# A nanobody against a halobacterial DUF1330 protein

The target is a DUF1330 domain-containing protein from Halobacteria, possibly a single domain of it: MSHDTQRKGYVIAVDGITDVDRFMDEYLPAAGETVADHDGEVLVGSTDIDVIEGDWDHSLTVVLEFPSVEAAEEWYNDDTYRELKRVRHETCEYTDLIITSSFSPDDLD

The starting binder is a nanobody (VHH) of 124 residues: EVQLVESGGGLVQPGGSLTLSCAASGFIRFILAMAWYRQAPGKKRELVAGIIFDRLTYYMDSVKGRFTISRDNAKNSVYLQMNSLRAEDTAVYYCATLLWGRDPSGKPIFLQLWGQGTLVTVSS

Folding the sequences together gives this model.
């Protein structure tokens, strides 16, 4: 018998920030706390993206890792984060956020 | 423990220059943002300059063109170069940092940390 591999949940988000001071002051500190409260961790946070192919015209790219997709969904639907996503939407001209799972070889069987 | 150590404050004449520095020490995985705030006696603390991730910067209007924020990721440090100082720049300056680390058991944590402050006095 082998042990099952726990599948992680990932949030991938891109933001075109226009109101930097509100984003820095009102969003980032509180949003970071909510991510940590749900056992999430930042893997990528960058404003220095080297576009190799296609269009990636965003000022910020973020990848978060959570213990599971369910944990990421609980974070996104948390009452505290619900108010913070308004700030993100108001301070960005463009913002997209997706949740997906890691791949596991066991999924092919 | 993660701690912030500020330095570089002091007494300077109008038109002079100072460089403030702030180093974060401890086990740090990722610094999200670093900023300088200031507080004059009887006034509210105000954001002077900030840097988010690697190069997205903010400056309050009264310091634009005179102050420059920069960071050195290898040293987990942020600097504020202050030029053309004026009497109204007199305040206690505080370093603030948003960062990710790990506690002793290896669990990810997010911290907002403040330094203890460094006094800048601009007077004749």
């Amino acid at each position: 018998m082998s042990h099952d591999t726990q599948r992680k949940g990932y949030v991938i988000a891109v933001d075109g920030i226009t109101d930097v001071d509100r984003f820095m002051d009102e969003y980032l500190p509180a949003a970071g706390e909510t991510v940590a409260d749900h056992d999430g961790e930042v893997l990528v946070g960058s404003t220095d993206i080297d576009v190799i192919e296609g269009d990636w015209d965003h000022s910020l790219t973020v990848v978060l890792e959570f213990p599971s997709v369910e944990a990421a969904e609980e974070w996104y639907n948390d009452d505290t984060y619900r108010e913070l996503k308004r700030v993100r939407h108001e301070t960005c001209e463009y913002t997209d956020l997706i949740i997906t799972s890691s791949f596991s070889p066991d999924d092919l069987d | 423990e993660v701690q912030l150590v500020e330095s570089g404050g002091g007494l300077v004449q109008p038109g002079g220059s100072l460089t403030l520095s702030c180093a974060a020490s401890g086990f740090i995985r990722f610094i999200l943002a670093m900023a300088w705030y200031r507080q004059a006696p009887g006034k509210k603390r105000e954001l002077v300059a900030g840097i988010i991730f690697d190069r997205l910067t903010y400056y309050m209007d009264s310091v634009k063109g005179r102050f420059t924020i920069s960071r050195d990721n290898a040293k987990n440090s942020v600097y504020l170069q202050m030029n053309s100082l004026r009497a109204e720049d007199t305040a206690v300056y505080y370093c603030a940092t948003l960062l990710w680390g790990r506690d002793p058991s290896g669990k990810p944590i997010f911290l907002q940390l403040w330094g203890q402050g460094t006094l800048v006095t601009v007077s004749s």

Residues are numbered sequentially along each chain, not by an antibody scheme. All structures and binding outcomes described here are computed predictions, not measurements.

## The site

The target offers a helical stretch from Val20 to Ala36 and a neighbouring run of strand and loop from Glu41 to Asp48. Nonpolar side chains such as Met24, Leu28 and Val42 lie among acidic ones. The binder's CDR2 spans the early helical residues and the segment around target Thr47. CDR3 covers the later helical residues and target Glu41, while CDR1 reaches target Leu28, Glu41 and Val42.

Each round alters the parent sequence, the best design so far, and is compared with it. Only changes that improve the prediction are carried forward.

## Round 1: G50V

Binder Gly50, in CDR2, only grazes target Met24. For binding to the target, G50V is predicted to be neutral. The valine rests against Met24, as do binder Ala33, Leu47 and Leu98, but binder Leu56 leaves target Val20. The gains and the loss may offset each other.

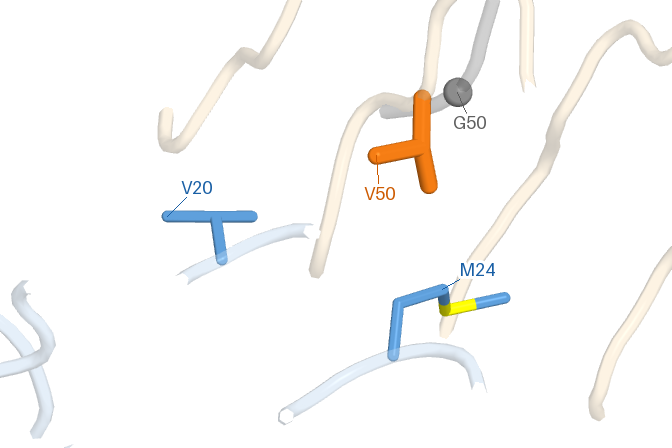
G50V near target Val20 and Met24, with the old residue in gray, the new side chain in orange and target residues in blue. In every panel, a dashed line is a polar contact in that particular model; the discussion ignores those that don't recur across predictions.

## Round 2: I52T and F53N

In CDR2, Ile52 lies against target Met24 and Leu28, and Phe53 against target Gly45 and Leu60. The predicted outcome of I52T with F53N for engagement of the target is a large loss. No reliable bound arrangement emerges. Smaller polar side chains probably cover this nonpolar surface poorly, though neither change is tested alone.

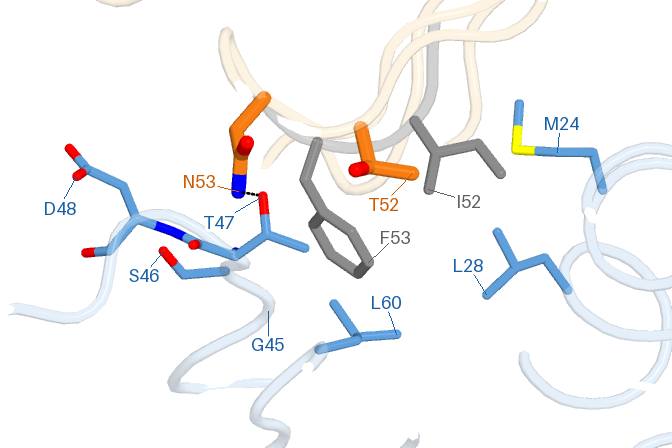
I52T and F53N with target Met24, Leu28, Gly45 and Leu60.

## Round 3: F110W

Phe110, in CDR3, sits on the target helix at Pro29, Gly32 and Glu33. Binding is modelled for F110W, which hurts it. The tryptophan keeps Gly32 but shifts to target Leu28 and Val42, which lose their contacts with binder Ile52 and Phe30, respectively. The salt bridge from binder Arg29 to target Glu41 also goes, suggesting that the larger ring crowds its neighbours.

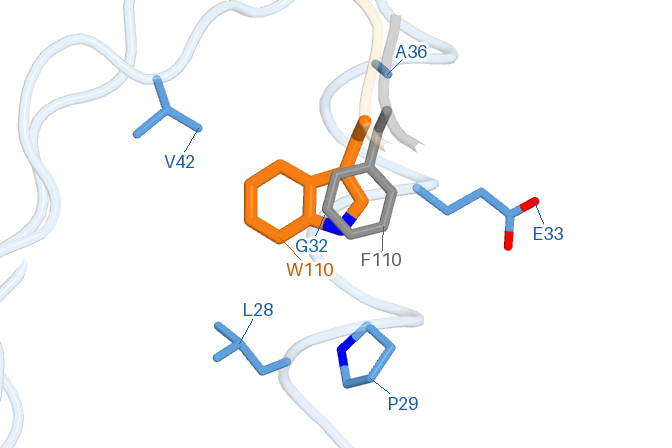
F110W with target Leu28, Pro29, Gly32, Glu33 and Val42.

## Round 4: G50L and F110I

Binder Gly50 scarcely reaches target Met24, while binder Phe110 covers target Pro29, Gly32 and Glu33. For binding, G50L with F110I is expected to be neutral. Ile110 keeps the same partners, so an aromatic ring seems unnecessary there. Leu50 meets Met24 and binder Phe53 gains target Leu28, but binder Ile52 loses both, and the hydrogen bond from binder Tyr37 to target Asp25 disappears. Contact appears to be redistributed without net benefit.

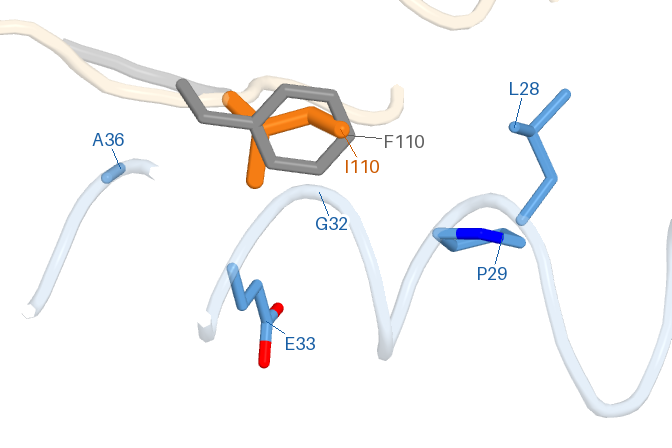
F110I with target Pro29, Gly32 and Glu33.

## Round 5: L32I and Y58V

Leu32, in CDR1, touches target Leu28, and Tyr58, in CDR2, touches target Asp21. The computed outcome of L32I with Y58V is an improvement in binding, and both enter the parent sequence.

Each keeps its partner, with Ile32 adding target Val42 and Val58 adding target Val20. Binder Asp54 also gains hydrogen bonds to target Ser46 and the backbone of Asp48. The β-branched side chains may fit these nonpolar patches more closely, but the credit cannot be divided between them.

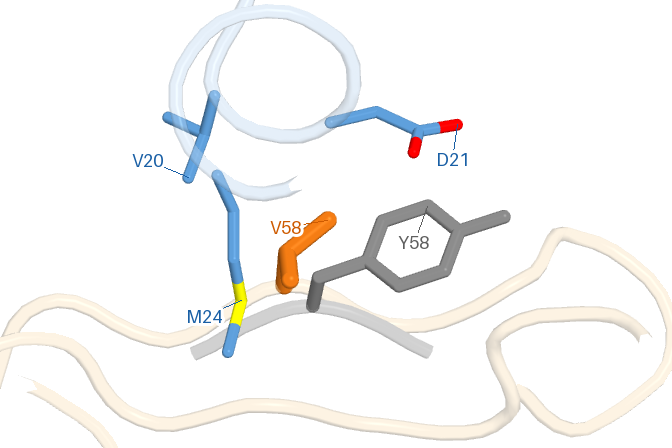
Y58V with target Val20, Asp21 and Met24.

## Round 6: L56V and L98V

Leu56, in CDR2, contacts target Val20 and Thr47 and makes a backbone hydrogen bond to the latter. Leu98, in CDR3, lies on target Leu28 and Pro29. Binding is modelled for L56V with L98V, which weakens it.

Val56 retains those contacts, but Val98 no longer reaches Leu28. Despite some new packing elsewhere, binder Asp54 loses its hydrogen bonds to the target backbone. Shorter reach at position 98 is a plausible cause, although the pair does not isolate it.

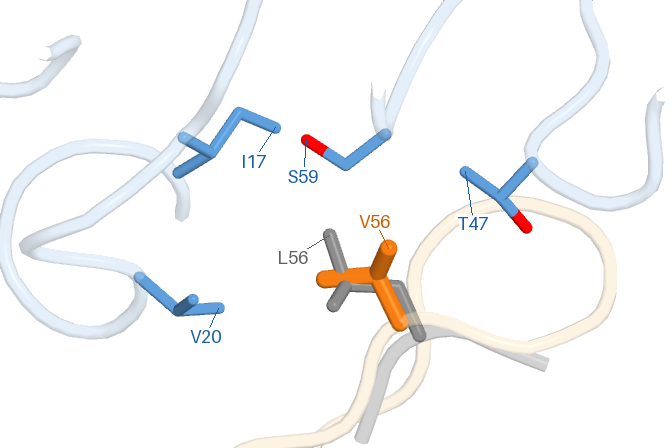
L56V with target Ile17, Val20 and Thr47.

## Round 7: R29N and W100L

Arg29, in CDR1, forms a salt bridge with target Glu41. Trp100, in CDR3, spreads over target Val35, Ala36, Glu41 and Val42. For binding, R29N with W100L is predicted to be strongly detrimental. The binder cannot be placed with confidence. Loss of the charge, of the broad ring or of both could be responsible.

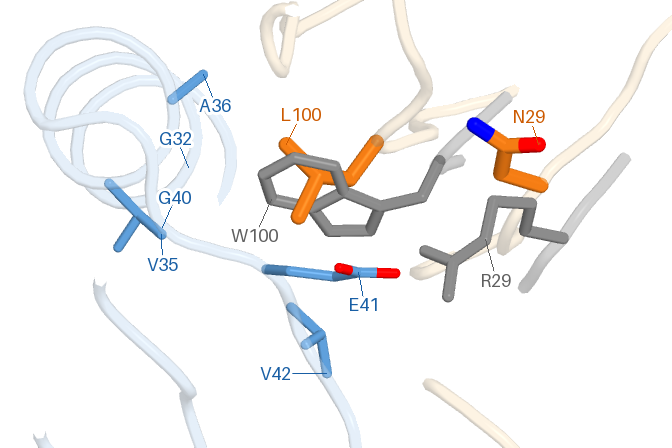
R29N and W100L with target Val35, Ala36, Glu41 and Val42.

## Round 8: F30H and L56S

Phe30, in CDR1, rests on target Val42 and Gly45, and binder Leu56 on target Val20 and Thr47. The expected outcome of F30H with L56S for engagement is a large loss.

His30 finds no lasting partner, and Ser56 hydrogen-bonds to Thr47 but gives up Val20. Binder Ile32 and Ile52 both leave target Leu28, and the salt bridge of binder Arg29 breaks. Both changes put polar groups where nonpolar ones were packed, which probably loosens the wider interface.

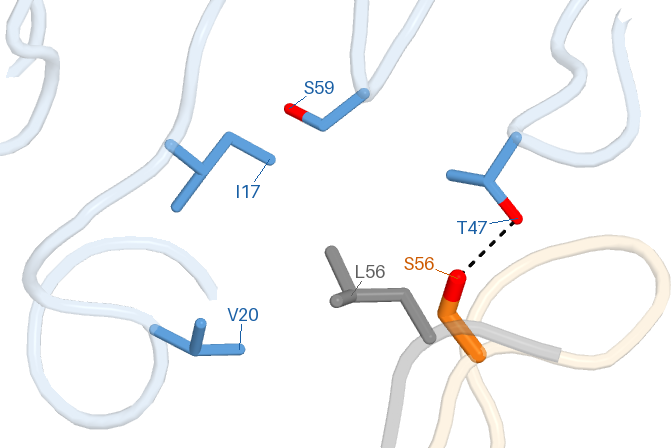
L56S with target Ile17, Val20 and Thr47.

## Round 9: D54L and P108N

Asp54, in CDR2, hydrogen-bonds along target Ser46, Thr47 and Asp48, though its charge lies close to that of Asp48. Pro108, in CDR3, touches target Glu41. Binding is computed for D54L with P108N, which hurts it.

Asn108 gains a hydrogen bond to Glu41, while Leu54 merely leans on Asp48. Removing the charge repulsion may not repay the lost hydrogen bonds, and losing proline could also make CDR3 less rigid.

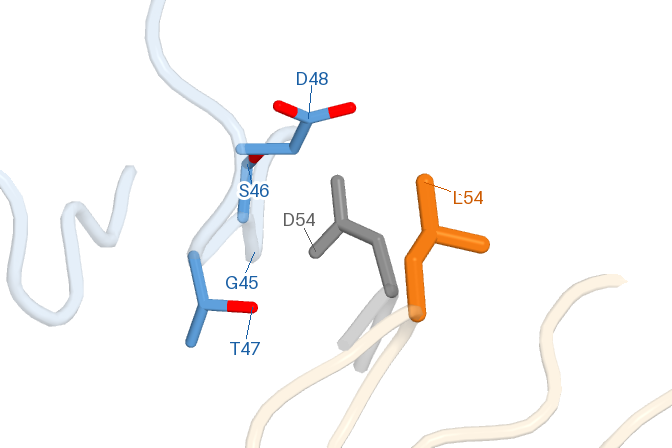
D54L with target Ser46, Thr47 and Asp48.

## Round 10: L98Y

Binder Leu98 contacts target Leu28 and Pro29. For binding to the target, L98Y is predicted to be detrimental. Tyrosine retains only Pro29, as valine did. Since both a larger and a smaller residue miss Leu28, the shape of leucine seems to matter more than bulk.

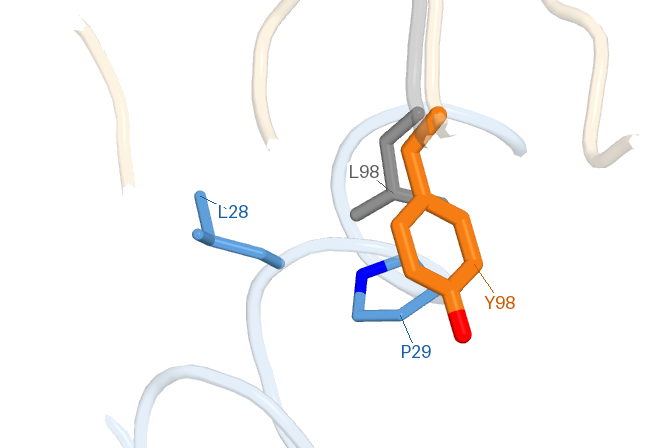
L98Y with target Leu28 and Pro29.

## Round 11: L56S and L98T

Binder Leu56 covers target Val20 and Thr47, and binder Leu98 covers target Leu28 and Pro29. The modelled outcome of L56S with L98T is a large loss of binding. There is no dependable complex to inspect. Making both leucines small and polar presumably removes too much hydrophobic contact, though their separate shares are unknown.

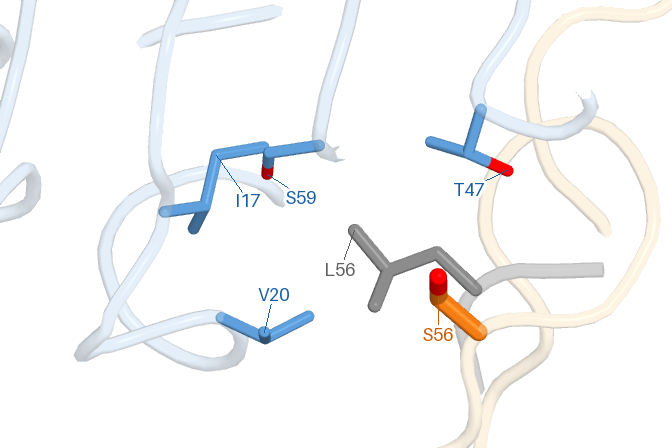
L56S with target Ile17, Val20, Thr47 and Ser59.

## Round 12: D54E

Binder Asp54 hydrogen-bonds to target Ser46 and Thr47 and to the backbone of Thr47 and Asp48, close to the Asp48 carboxylate. Binding is modelled for D54E, which helps it, and the change joins the parent sequence.

Glu54 still bonds to Ser46 and Thr47 and touches Asp48, but the like charges are no longer close. The extra methylene probably lets the carboxylate avoid repulsion while keeping polar partners.

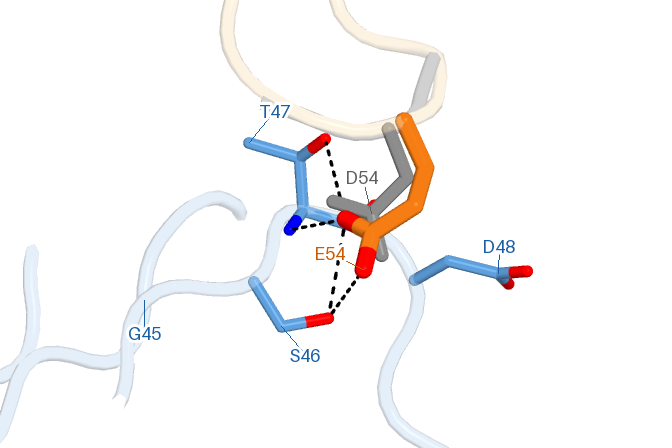
D54E with target Ser46, Thr47 and Asp48.

## Round 13: W100K

Binder Trp100 bridges the target's helical Val35 and Ala36 and its strand residues Glu41 and Val42. For binding, W100K is expected to be strongly detrimental.

Lysine touches only Glu41, and binder Phe110 slides from target Pro29 and Glu33 toward Val42. A salt bridge gained between binder Lys107 and target Asp39 does not compensate. Despite the nearby acids, this patch appears to need a broad nonpolar surface more than a positive charge.

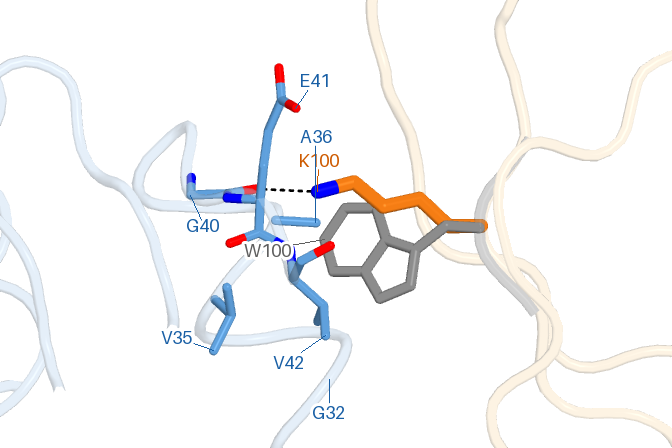
W100K with target Val35, Ala36, Glu41 and Val42.

## Round 14: A33V and L56F

Ala33, in CDR1, brushes target Met24. Binder Leu56 now contacts target Ile17 as well as Val20 and Thr47. The predicted outcome of A33V with L56F for engagement is a loss.

Val33 packs against Met24, while Phe56 exchanges Val20 for target Ser59. The backbone hydrogen bonds from binder positions 52 and 56 to Thr47 disappear. The ring may push CDR2 out of alignment, though a contribution from A33V cannot be excluded.

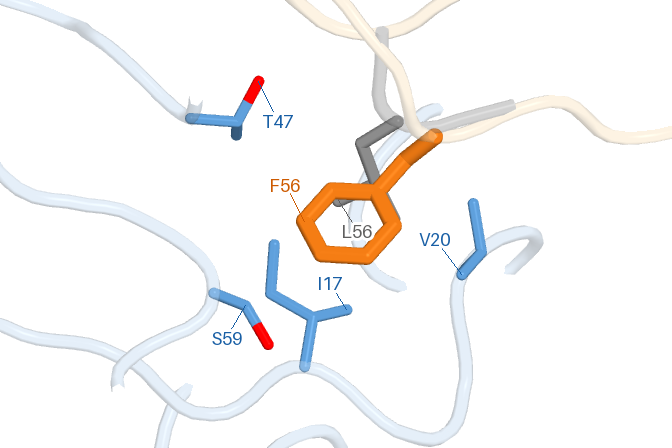
L56F with target Ile17, Val20, Thr47 and Ser59.

## Round 15: W100V and P108Y

Binder Trp100 covers target Val35, Ala36, Glu41 and Val42, and binder Pro108 also meets Glu41. Binding is computed for W100V with P108Y, which hurts it severely. Tyr108 stays on Glu41, but Val100 makes no consistent contact, and binder Phe110 shifts as it did with W100K. That resemblance points to the missing tryptophan as the likely cause.

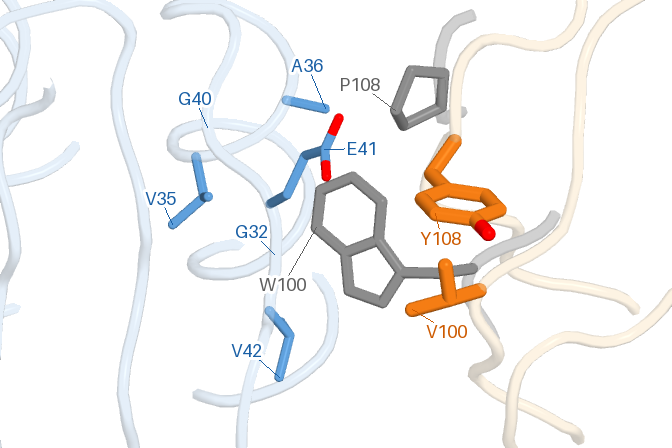
W100V and P108Y with target Val35, Ala36, Glu41 and Val42.

## Round 16: F30I

Binder Phe30 lies against target Val42 and Gly45. For binding to the target, F30I is predicted to be beneficial, and it enters the parent sequence. Isoleucine only skims the same residues, so the contacts do not explain the gain.

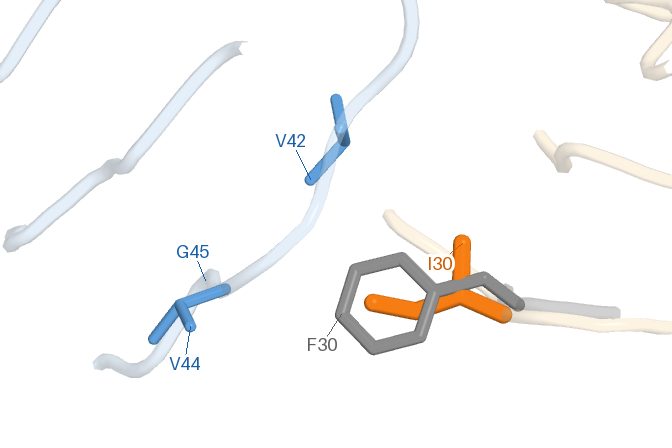
F30I with target Val42, Val44 and Gly45.

## Round 17: F110P

Binder Phe110 rests on target Pro29, Gly32 and Glu33. The computed outcome of F110P for engagement is essentially no change, so phenylalanine stays. Proline trades Pro29 for target Ala36, and other packing appears, including binder Trp100 on Gly32. As with isoleucine, a smaller nonpolar residue seems sufficient against this helix.

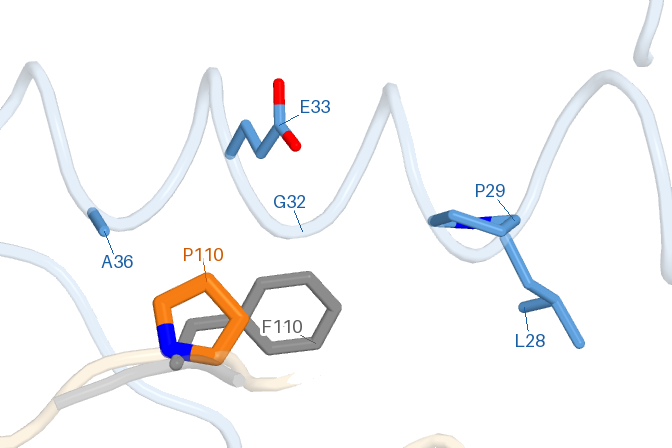
F110P with target Pro29, Gly32, Glu33 and Ala36.

## Round 18: R29I

Binder Arg29 pairs with target Glu41 and hydrogen-bonds to the backbone of target Val42. Binding is modelled for R29I, which neither helps nor hurts it, so arginine stays. Ile29 has no persistent contact with the target, implying that the salt bridge adds little net benefit. This also makes W100L the likelier cause of the loss in round 7.

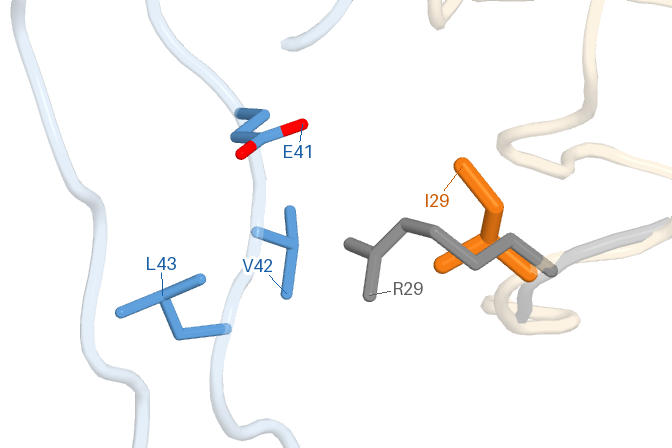
R29I with target Glu41, Val42 and Leu43.

## The final design: F30I, L32I, D54E and Y58V

The best design is the parent sequence established in round 16: EVQLVESGGGLVQPGGSLTLSCAASGFIRIIIAMAWYRQAPGKKRELVAGIIFERLTVYMDSVKGRFTISRDNAKNSVYLQMNSLRAEDTAVYYCATLLWGRDPSGKPIFLQLWGQGTLVTVSS

Its predicted binding is far better than that of the starting nanobody, and its interface is modelled with confidence.

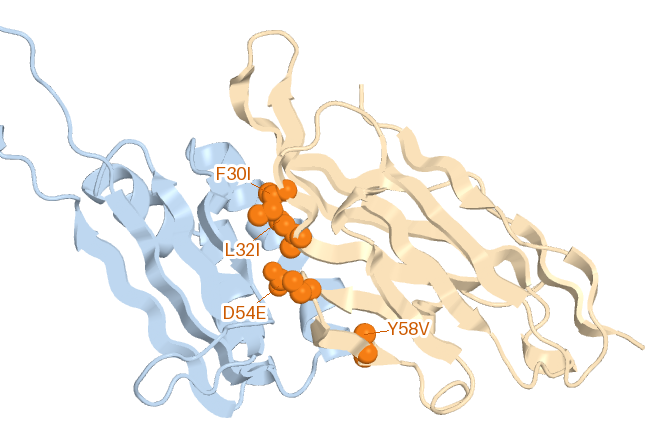
The final complex, with the target in pale blue, the binder in pale orange and the side chains from F30I, L32I, D54E and Y58V as orange spheres.

## What this target wants from a binder

The predictions favor well-fitted nonpolar coverage of the target's helical face and adjoining strand. The clearest preferences are tryptophan at binder position 100, spanning target Val35 and Val42, and leucine at 98, reaching target Leu28 and Pro29. Binder Ile52, Phe53 and Leu56 also appear to carry the interface, and Ile32 and Val58 are favored together, although the evidence for all of these comes from paired changes. Isoleucine is preferred to phenylalanine at binder position 30, for reasons the contacts leave open.

Along target Ser46 to Asp48, the predictions favor polar recognition: backbone hydrogen bonds from CDR2, and glutamate at binder position 54 to bond without crowding a like charge. Binder Arg55 forms a salt bridge with target Asp48, but its importance is untested.

Binder positions 29, 50 and 110 tolerate the nonaromatic, nonpolar replacements tried, without predicted gain. The predictions disfavor replacing Trp100, putting small polar residues at the hydrophobic contacts, and introducing bulkier rings at 98, 110 and probably 56. Although the site is acidic, they give no support to trading nonpolar fit for positive charge.